# Reading an antibody interface on an addiction module antidote protein

The target is an addiction module antidote protein from Sphingomonadaceae, or possibly one domain of it. Its binding site is a mostly helical surface, bordered by loops, that mixes hydrophobic and polar side chains.

Target sequence: MLIDLFVQRPLTLLEMPASDARYILAARSWCLLRKSAMDLHGRLLNYLHSEQRAVRFSLFMETMTQIWPEPFGLHRPCCATPSVDEMVMVQALRWASLRNRPQFERLLHEMLGDDARDLLFTQALALTEHRY

The binder is an antibody Fv with heavy (VH) and light (VL) variable domains, each numbered sequentially.

Starting design: VH: EVQLVQSGAEVKKPGSSVKVSCKASGGISSRQVFSWVRQAPGQGLEWMGAILLSDGNTNYAQKFQGRVTITADESTSTAYMELSSLRSEDTAVYYCARVDLSENLRVYWGQGTLVTVSS VL: NFMLTQPHSVSESPGKTVTISCTRSSGLIRLNAVQWYQQRPGSAPTTVIYEDSKRPSGVPDRFSGSIDSSSNSASLTISGLKTEDEADYYCQSLGLFLLTMIFGGGTKLTVL

Here is the predicted structure of the unmutated complex.
């Protein structure tokens, strides 16, 4: 029975907070355009709406891809759904923006060592710093 | 020690509205979220909506959209929930719950407010 | 958002151990910390476990919480059961937008 098969449907980018969706789209563009610095910076500026944030996001992505235990799993730019790693990234950024180090640690503890988590938290905090 | 104290029980007629208050003791944080959760007799916990204390940003469960209004007074650390167009199936205990997203995810509960809707 | 599924009821004898499961329908259980509440008849819920495995002050250490990634579930374990443990138990996580509380359906624990 189709009614009895109410399985979870994939979360879509349109169902996410706009800022989370923009970070995901920025990450996909970063991966696609890494070797073309001019094209990349302009694309990141379109998603992140700040020169400073675009620079800090590139640094964050460089760090994260170096420390991640597996190749960072990104969906293609046109894909309507986030990957698991994309969800982990935006949740990490959210906990850092809330200055909630314990929840940031909880999310990443089994994946990243102490020094890697310290570095990533520092960069995530700088990236999500608000003008308020 | 966080304490949440809610307003007293109410008896209401169908079609009317009810407004329940929830006052928190302790410090105010910009990351405090007050949720309202109800429990009909013999039923489970049902989330109704929440407000972020500092900026008044709200989120409501779809079932209650259009009937529920959650507000807050940051100066008194008090949240309010107003439910309109009451029906008999709205008879329930209404709880407030608070979490500070900048600390830990331990939720503190109010004592509950019984709202009875009958003719 | 996602759903949390609990058994409707469990029962066990005093002195024994019971485990109540909480299975997440979509996304990984580890992504959103799990809280556990105890509710006795006529009373408000009280927190017995928060952030998967932490106990508030005053909660006996015979209450423990855990996460099992392979079954995508959280568990509340109560050892050395006492008759006072007879209550309804709910699991809960914050939803994907952090303002939403997602509750399990609740489990009635009966202690013979």
């Amino acid at each position: 029975m189709l009614i009895d098969l109410f399985v979870q449907r994939p979360l879509t980018l349109l169902e996410m907070p706009a800022s989370d969706a923009r970070y995901i789209l920025a990450a996909r563009s970063w991966c696609l355009l890494r070797k073309s610095a001019m094209d990349l910076h302009g694309r990141l500026l379109n998603y992140l709406h700040s020169e400073q944030r675009a620079v800090r996001f590139s640094l964050f992505m460089e760090t994260m891809t170096q420390i991640w235990p597996e190749p960072f799993g990104l969906h293609r730019p046109c894909c309507a759904t986030p990957s698991v790693d994309e969800m982990v990234m935006v949740q990490a950024l959210r906990w850092a923006s809330l200055r909630n180090r314990p929840q940031f640690e909880r999310l990443l503890h089994e994946m990243l060592g102490d020094d890697a988590r310290d570095l990533l938290f520092t960069q995530a905090l700088a990236l999500t710093e608000h003008r308020y | 020690e966080v304490q949440l104290v809610q307003s007293g029980a109410e008896v209401k007629k169908p079609g009317s509205s009810v407004k329940v208050s929830c006052k928190a003791s302790g410090g105010i944080s910009s990351r405090q979220v007050f949720s309202w959760v109800r429990q009909a007799p013999g039923q489970g916990l049902e989330w109704m909506g929440a407000i972020l204390l500092s900026d008044g940003n709200t989120n409501y469960a779809q079932k209650f959209q259009g009937r529920v209004t959650i507000t807050a007074d940051e100066s008194t650390s008090t949240a309010y929930m107003e439910l309109s167009s009451l029906r008999s199936e709205d008879t329930a205990v209404y709880y407030c719950a608070r979490v500070d997203l900048s600390e830990n995810l331990r939720v503190y509960w109010g004592q509950g407010t019984l709202v009875t809707v009958s003719s | 958002n996602f759903m949390l599924t609990q058994p409707h009821s469990v029962s066990e004898s005093p002195g024994k151990t019971v485990t109540i499961s909480c299975t997440r329908s979509s996304g990984l259980i580890r992504l959103n910390a799990v809280q556990w509440y105890q509710q006795r008849p006529g009373s408000a819920p009280t927190t017995v476990i928060y952030e998967d495995s932490k106990r508030p002050s005053g909660v006996p250490d015979r209450f423990s919480g855990s996460i099992d990634s392979s079954s995508n579930s959280a568990s509340l374990t109560i050892s050395g059961l006492k008759t006072e443990d007879e209550a309804d138990y709910y699991c809960q996580s914050l939803g994907l937008f952090l303002l939403t509380m997602i509750f399990g359906g609740g489990t009635k624990l009966t202690v013979l």

Nothing here is measured: the structures are predictions, and each edit's effect is inferred from how a model rates the interface.

## Around target Asn100, Arg106 and Met87

The first candidate, VL A33D, replaces an alanine resting against target Arg106. It is predicted to bind more weakly. Aspartate might seem a natural partner for arginine, but the model finds no reliable pose, so the contacts offer no explanation.

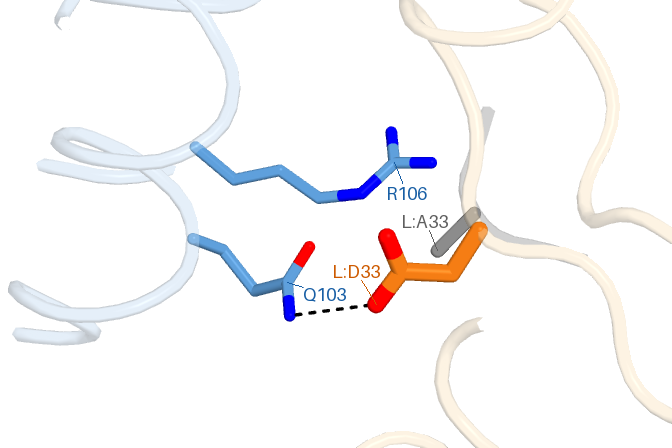
VL A33D near target Gln103 and Arg106, with the old side chain gray, the new one orange and target residues blue. Each close-up shows one of several predicted models, with close polar atoms joined by dashes; a bond that most other predictions lack is treated as absent in the text.

VH E103G removes the side chain of a CDR-H3 glutamate whose backbone hydrogen-bonds to target Asn100. This candidate is predicted to bind more tightly and becomes the best design so far. Glycine keeps the bond, suggesting that the glutamate's bulk or charge is a burden where only backbone is needed.

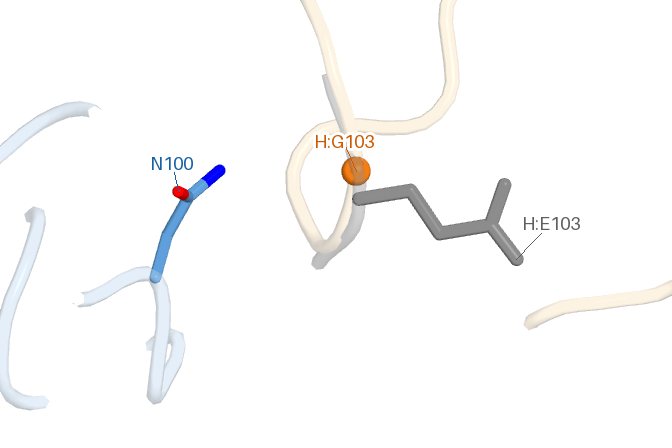
VH E103G beside target Asn100.

VL L96F enlarges a leucine lying against target Met87. Predicted binding is about the same, so leucine stays. Phenylalanine meets the same methionine, and its ring apparently adds little.

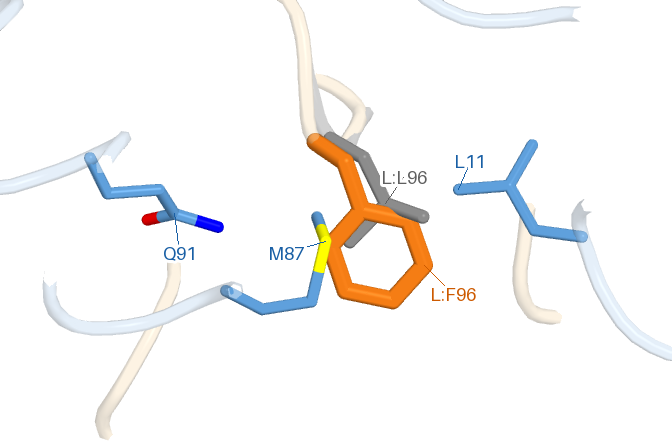
VL L96F with target Leu11, Met87 and Gln91.

## CDR-H3 and CDR-L2

Next, VH L101V comes with VL D52W. The leucine touches target Leu98 and bonds through its backbone to Asn100, while the aspartate forms a salt bridge with target Arg106. By the model, the pair is far less likely to bind. No dependable pose emerges, and either valine's shorter reach or tryptophan's bulk could be responsible.

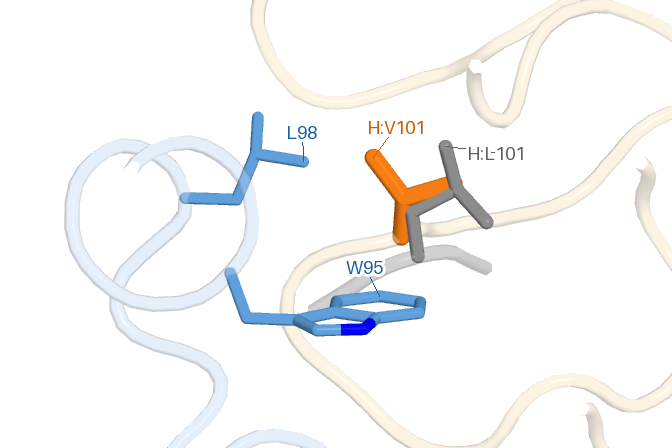
VH L101V near target Trp95 and Leu98.

VL D52Y changes that salt-bridging aspartate alone. Predicted binding holds level, and aspartate is retained. Tyrosine only grazes target Arg106, so the bridge seems dispensable. Elsewhere, VH Arg31 approaches the like-charged target Arg99, and VL Leu96 takes over from VL Phe97 against target Leu11.

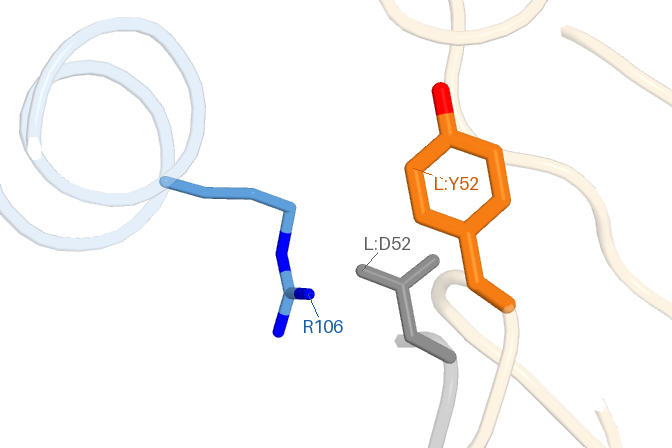
VL D52Y beside target Arg106.

VH S102Y and VH L105V replace a serine that brushes target Leu98 and Asn100, and a leucine seated against target Trp95 and Gln103. Weaker binding is predicted. Tyrosine contacts target Leu98 and hydrogen-bonds to Arg99, but valine merely skims Asn100. The pose shifts, breaking the bonds from VH Gly103 to target Asn100 and from VL Glu51 to target Gln103, and parting VL Ala33 from target Arg106. These losses probably outweigh the gains.

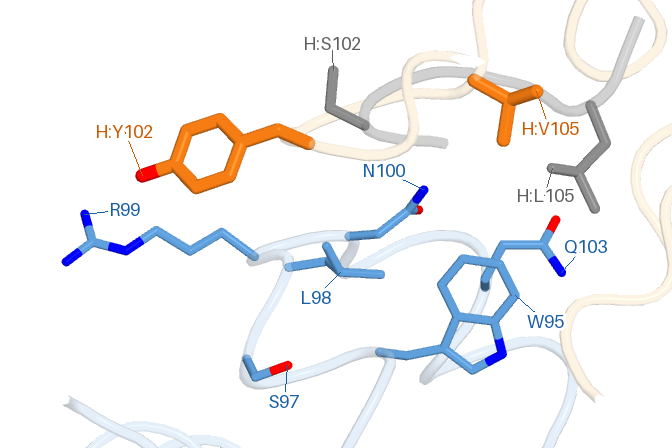
VH S102Y and L105V with target Trp95, Leu98, Arg99, Asn100 and Gln103.

VH L101R alters the leucine on target Leu98, while VL E51D shortens the glutamate bonded to target Gln103. This candidate is predicted to bind far more weakly, and the model cannot place it with confidence. A charge at a hydrophobic contact could hurt, as could an acid too short to reach its partner.

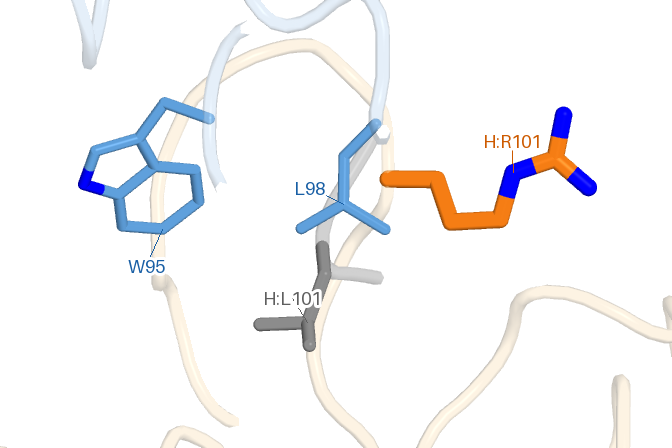
VH L101R laid onto the earlier design's pose, near target Trp95 and Leu98.

## The light chain at target Trp95 and Arg106

VL L98I reshapes a leucine that leans on target Arg94 and Trp95. The model finds it about as likely to bind, and the edit is not kept. Isoleucine holds Arg94 but loses Trp95, while VL Leu96 picks up target Leu11, perhaps an even trade.

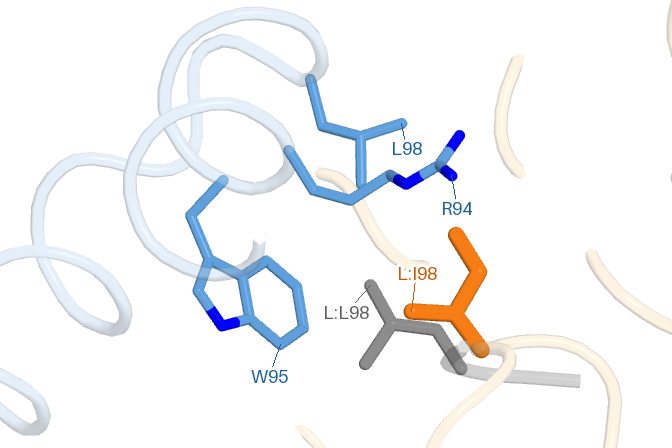
VL L98I with target Arg94, Trp95 and Leu98.

VL A33Q lengthens the alanine against target Arg106. The result is less likely to bind, by the model, although glutamine keeps that contact and adds a hydrogen bond to target Gln103. VH Arg31 also nears target Arg99, but it does so in neutral candidates too. Together with the aspartate result, this suggests that larger polar groups fit poorly here.

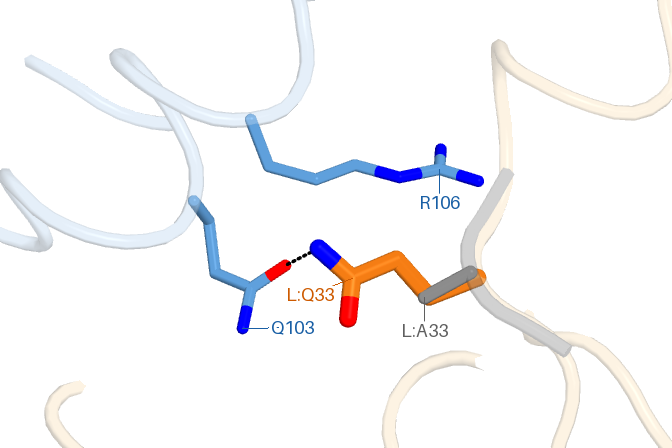
VL A33Q near target Gln103 and Arg106.

VL A33P puts proline in place of the same alanine on target Arg106. Predicted binding is essentially unchanged, so alanine remains. Proline touches target Trp95 as well as Arg106, and VH Arg31 again approaches target Arg99. A compact, nonpolar residue seems to suit this spot.

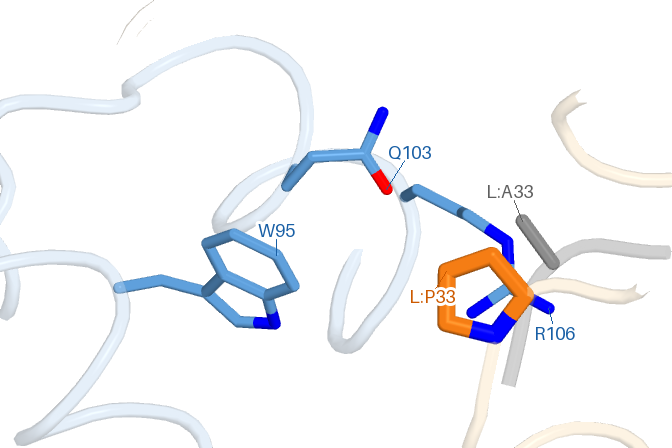
VL A33P with target Trp95, Gln103 and Arg106.

## The target's Pro17 loop and the neighboring helices

VH R31T arrives with VL F97N. The arginine lies against target Leu98, and the phenylalanine against target Leu11, Met16, Pro17 and Met87. The pair is predicted to bind far more tightly, and both edits join VH E103G in the best design so far.

VH Thr31 makes no lasting contact, and VL Asn97 only brushes target Pro17 and Arg94. However, target Gln91 gains hydrogen bonds from VL Asn32 and the backbone of VL Leu96. Removing the ring may let the light-chain loops settle, and removing the arginine may ease repulsion near target Arg99. Neither edit can be credited alone.

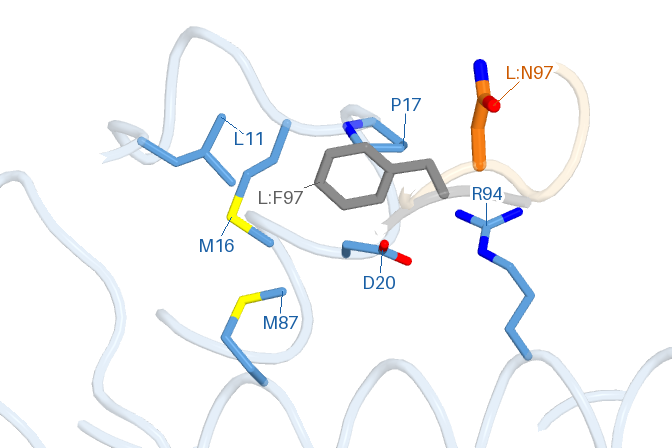
VL F97N among target Leu11, Met16, Pro17, Asp20, Met87 and Arg94.

VH G103T and VL L28Y change the glycine bonded to target Asn100 and a leucine touching target Val84. Binding is predicted to weaken. Tyrosine still meets Val84, but threonine loses the backbone bond, and VL Leu96 leaves target Met87. A branched side chain may distort CDR-H3, though the tyrosine could also contribute.

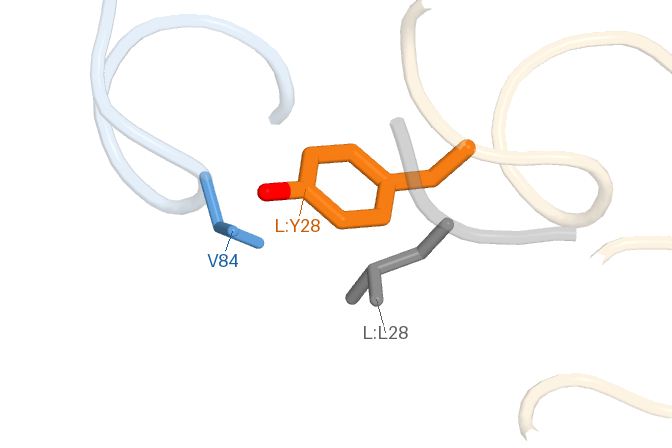
VL L28Y beside target Val84.

Another candidate combines VH L101I, at the leucine contacting target Leu98 and Asn100, with VL N97R, at the asparagine skimming target Pro17 and Arg94. The model rates it less likely to bind. Isoleucine preserves the leucine's contacts, and arginine reaches Pro17 and bonds to the backbone of target Glu15. The likely cost lies nearby, where VL Leu31, Asn32 and Leu96 lose their contacts with target Val88, Gln91 and Met87, respectively.

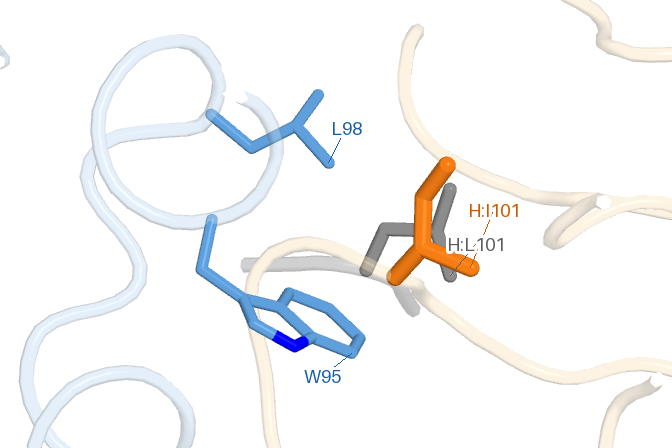
VH L101I near target Trp95 and Leu98.

VL N97R alone replaces the same lightly engaged asparagine. It too is predicted to bind more weakly, so this edit is enough to cause a decline. Arginine rests on target Pro17, but both hydrogen bonds to target Gln91 disappear. They are also absent with phenylalanine, which suggests that bulk here keeps the neighboring residues from seating.

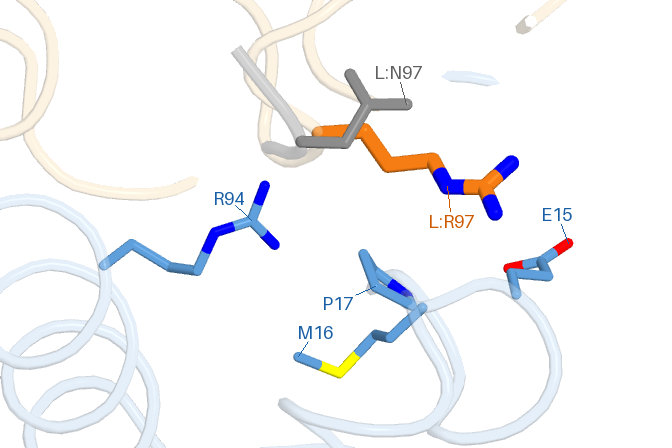
VL N97R with target Glu15, Met16, Pro17 and Arg94.

## Across the helical face, from target Val84 to Arg106

VH Q32T changes a glutamine with no stable target contact, and VL A33P again replaces the alanine on target Arg106. The modelled likelihood of binding hardly moves, and neither edit is carried forward. Threonine stays unengaged, while proline touches target Trp95 and Arg106. A new backbone bond from VL Asn32 to Arg106 brings no evident benefit.

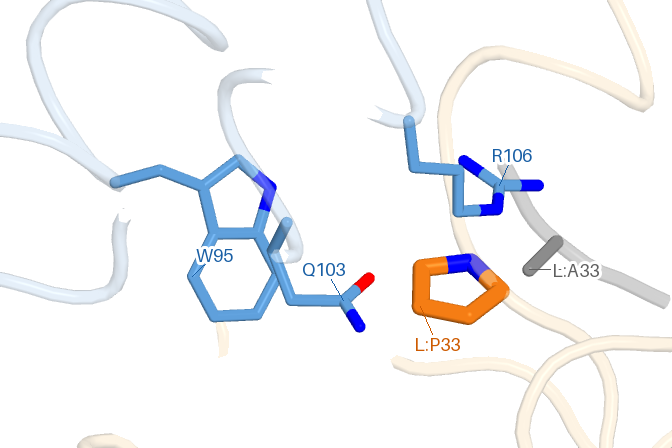
VL A33P beside target Trp95, Gln103 and Arg106.

VL L28V and VL L96I exchange two leucines. The first touches target Val84, and the second touches target Leu11 and Met87 while its backbone bonds to Gln91. Predicted binding is comparable, so both leucines stay. All those contacts survive, and isoleucine adds target Met16 and Pro17. These positions appear to accept several hydrophobic shapes.

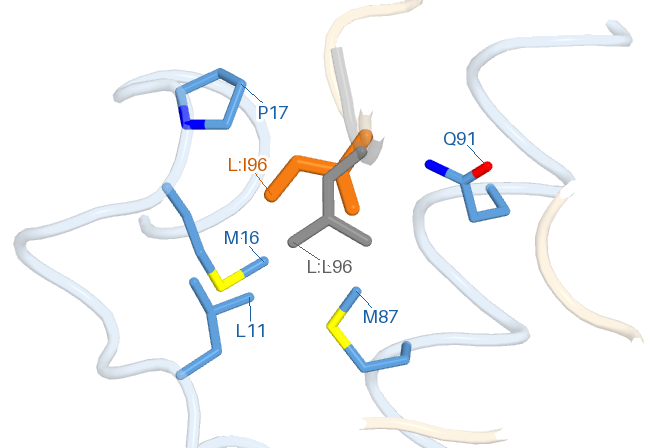
VL L96I among target Leu11, Met16, Pro17, Met87 and Gln91.

VH S102F and VH G103H place rings where serine grazes target Asn100 and glycine bonds to it. This candidate is less likely to bind, by the model. Phenylalanine lies against target Leu98 and Arg99, but histidine finds no steady partner, and VL Leu96 loses target Met87. The added packing probably cannot repay the missing Asn100 bond, though the two edits' effects cannot be separated.

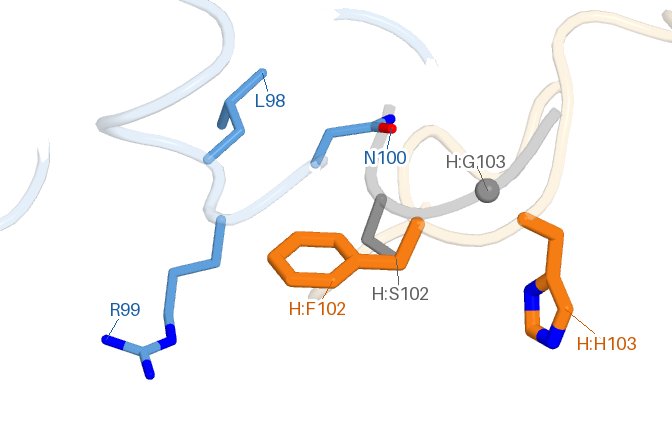
VH S102F and G103H near target Leu98, Arg99 and Asn100.

## The whole interface

The best design overall carries VH R31T, VH E103G and VL F97N. It is predicted to bind far more tightly than the start, with moderate confidence in the modelled interface.

Final design: VH: EVQLVQSGAEVKKPGSSVKVSCKASGGISSTQVFSWVRQAPGQGLEWMGAILLSDGNTNYAQKFQGRVTITADESTSTAYMELSSLRSEDTAVYYCARVDLSGNLRVYWGQGTLVTVSS VL: NFMLTQPHSVSESPGKTVTISCTRSSGLIRLNAVQWYQQRPGSAPTTVIYEDSKRPSGVPDRFSGSIDSSSNSASLTISGLKTEDEADYYCQSLGLNLLTMIFGGGTKLTVL

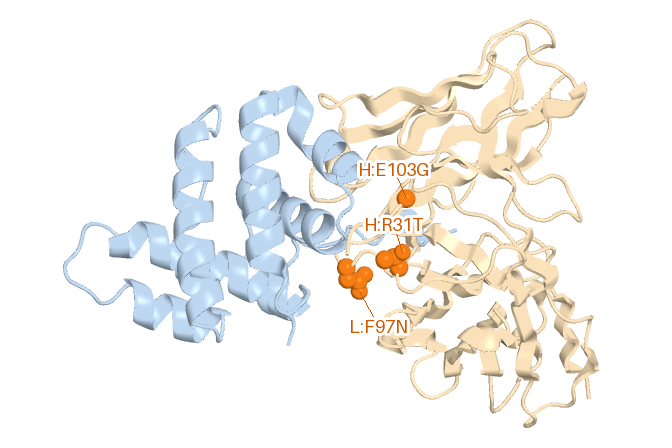
The final complex, with the target pale blue, the binder pale orange and side chains that differ from the start as orange spheres.

In VH, the predictions favor hydrophobic Leu101 against target Leu98, Leu105 against target Trp95 and Gln103, and glycine at 103, with the backbones of 101 and 103 bonding to target Asn100.

In VL, they favor hydrophobic residues at 28, 31, 96 and 98, covering target Val84, Met87, Val88, Leu11 and Trp95. Polar contacts run from VL Asn32 and the VL Leu96 backbone to target Gln91, and from VL Glu51 to target Gln103. Beside target Arg106, VL 33 does best compact and nonpolar, while VL Asp52 can give up its salt bridge for tyrosine. Smaller, uncharged polar residues at VH 31 and VL 97 are favored as a pair.

The predictions argue against aspartate or glutamine at VL 33 and arginine at VL 97. From paired edits only, they also suggest caution with valine or arginine at VH 101 and rings at VH 102 or 103. On this target, they favor preserving the hydrogen bonds to Gln91 and Asn100 over adding contacts with bigger side chains.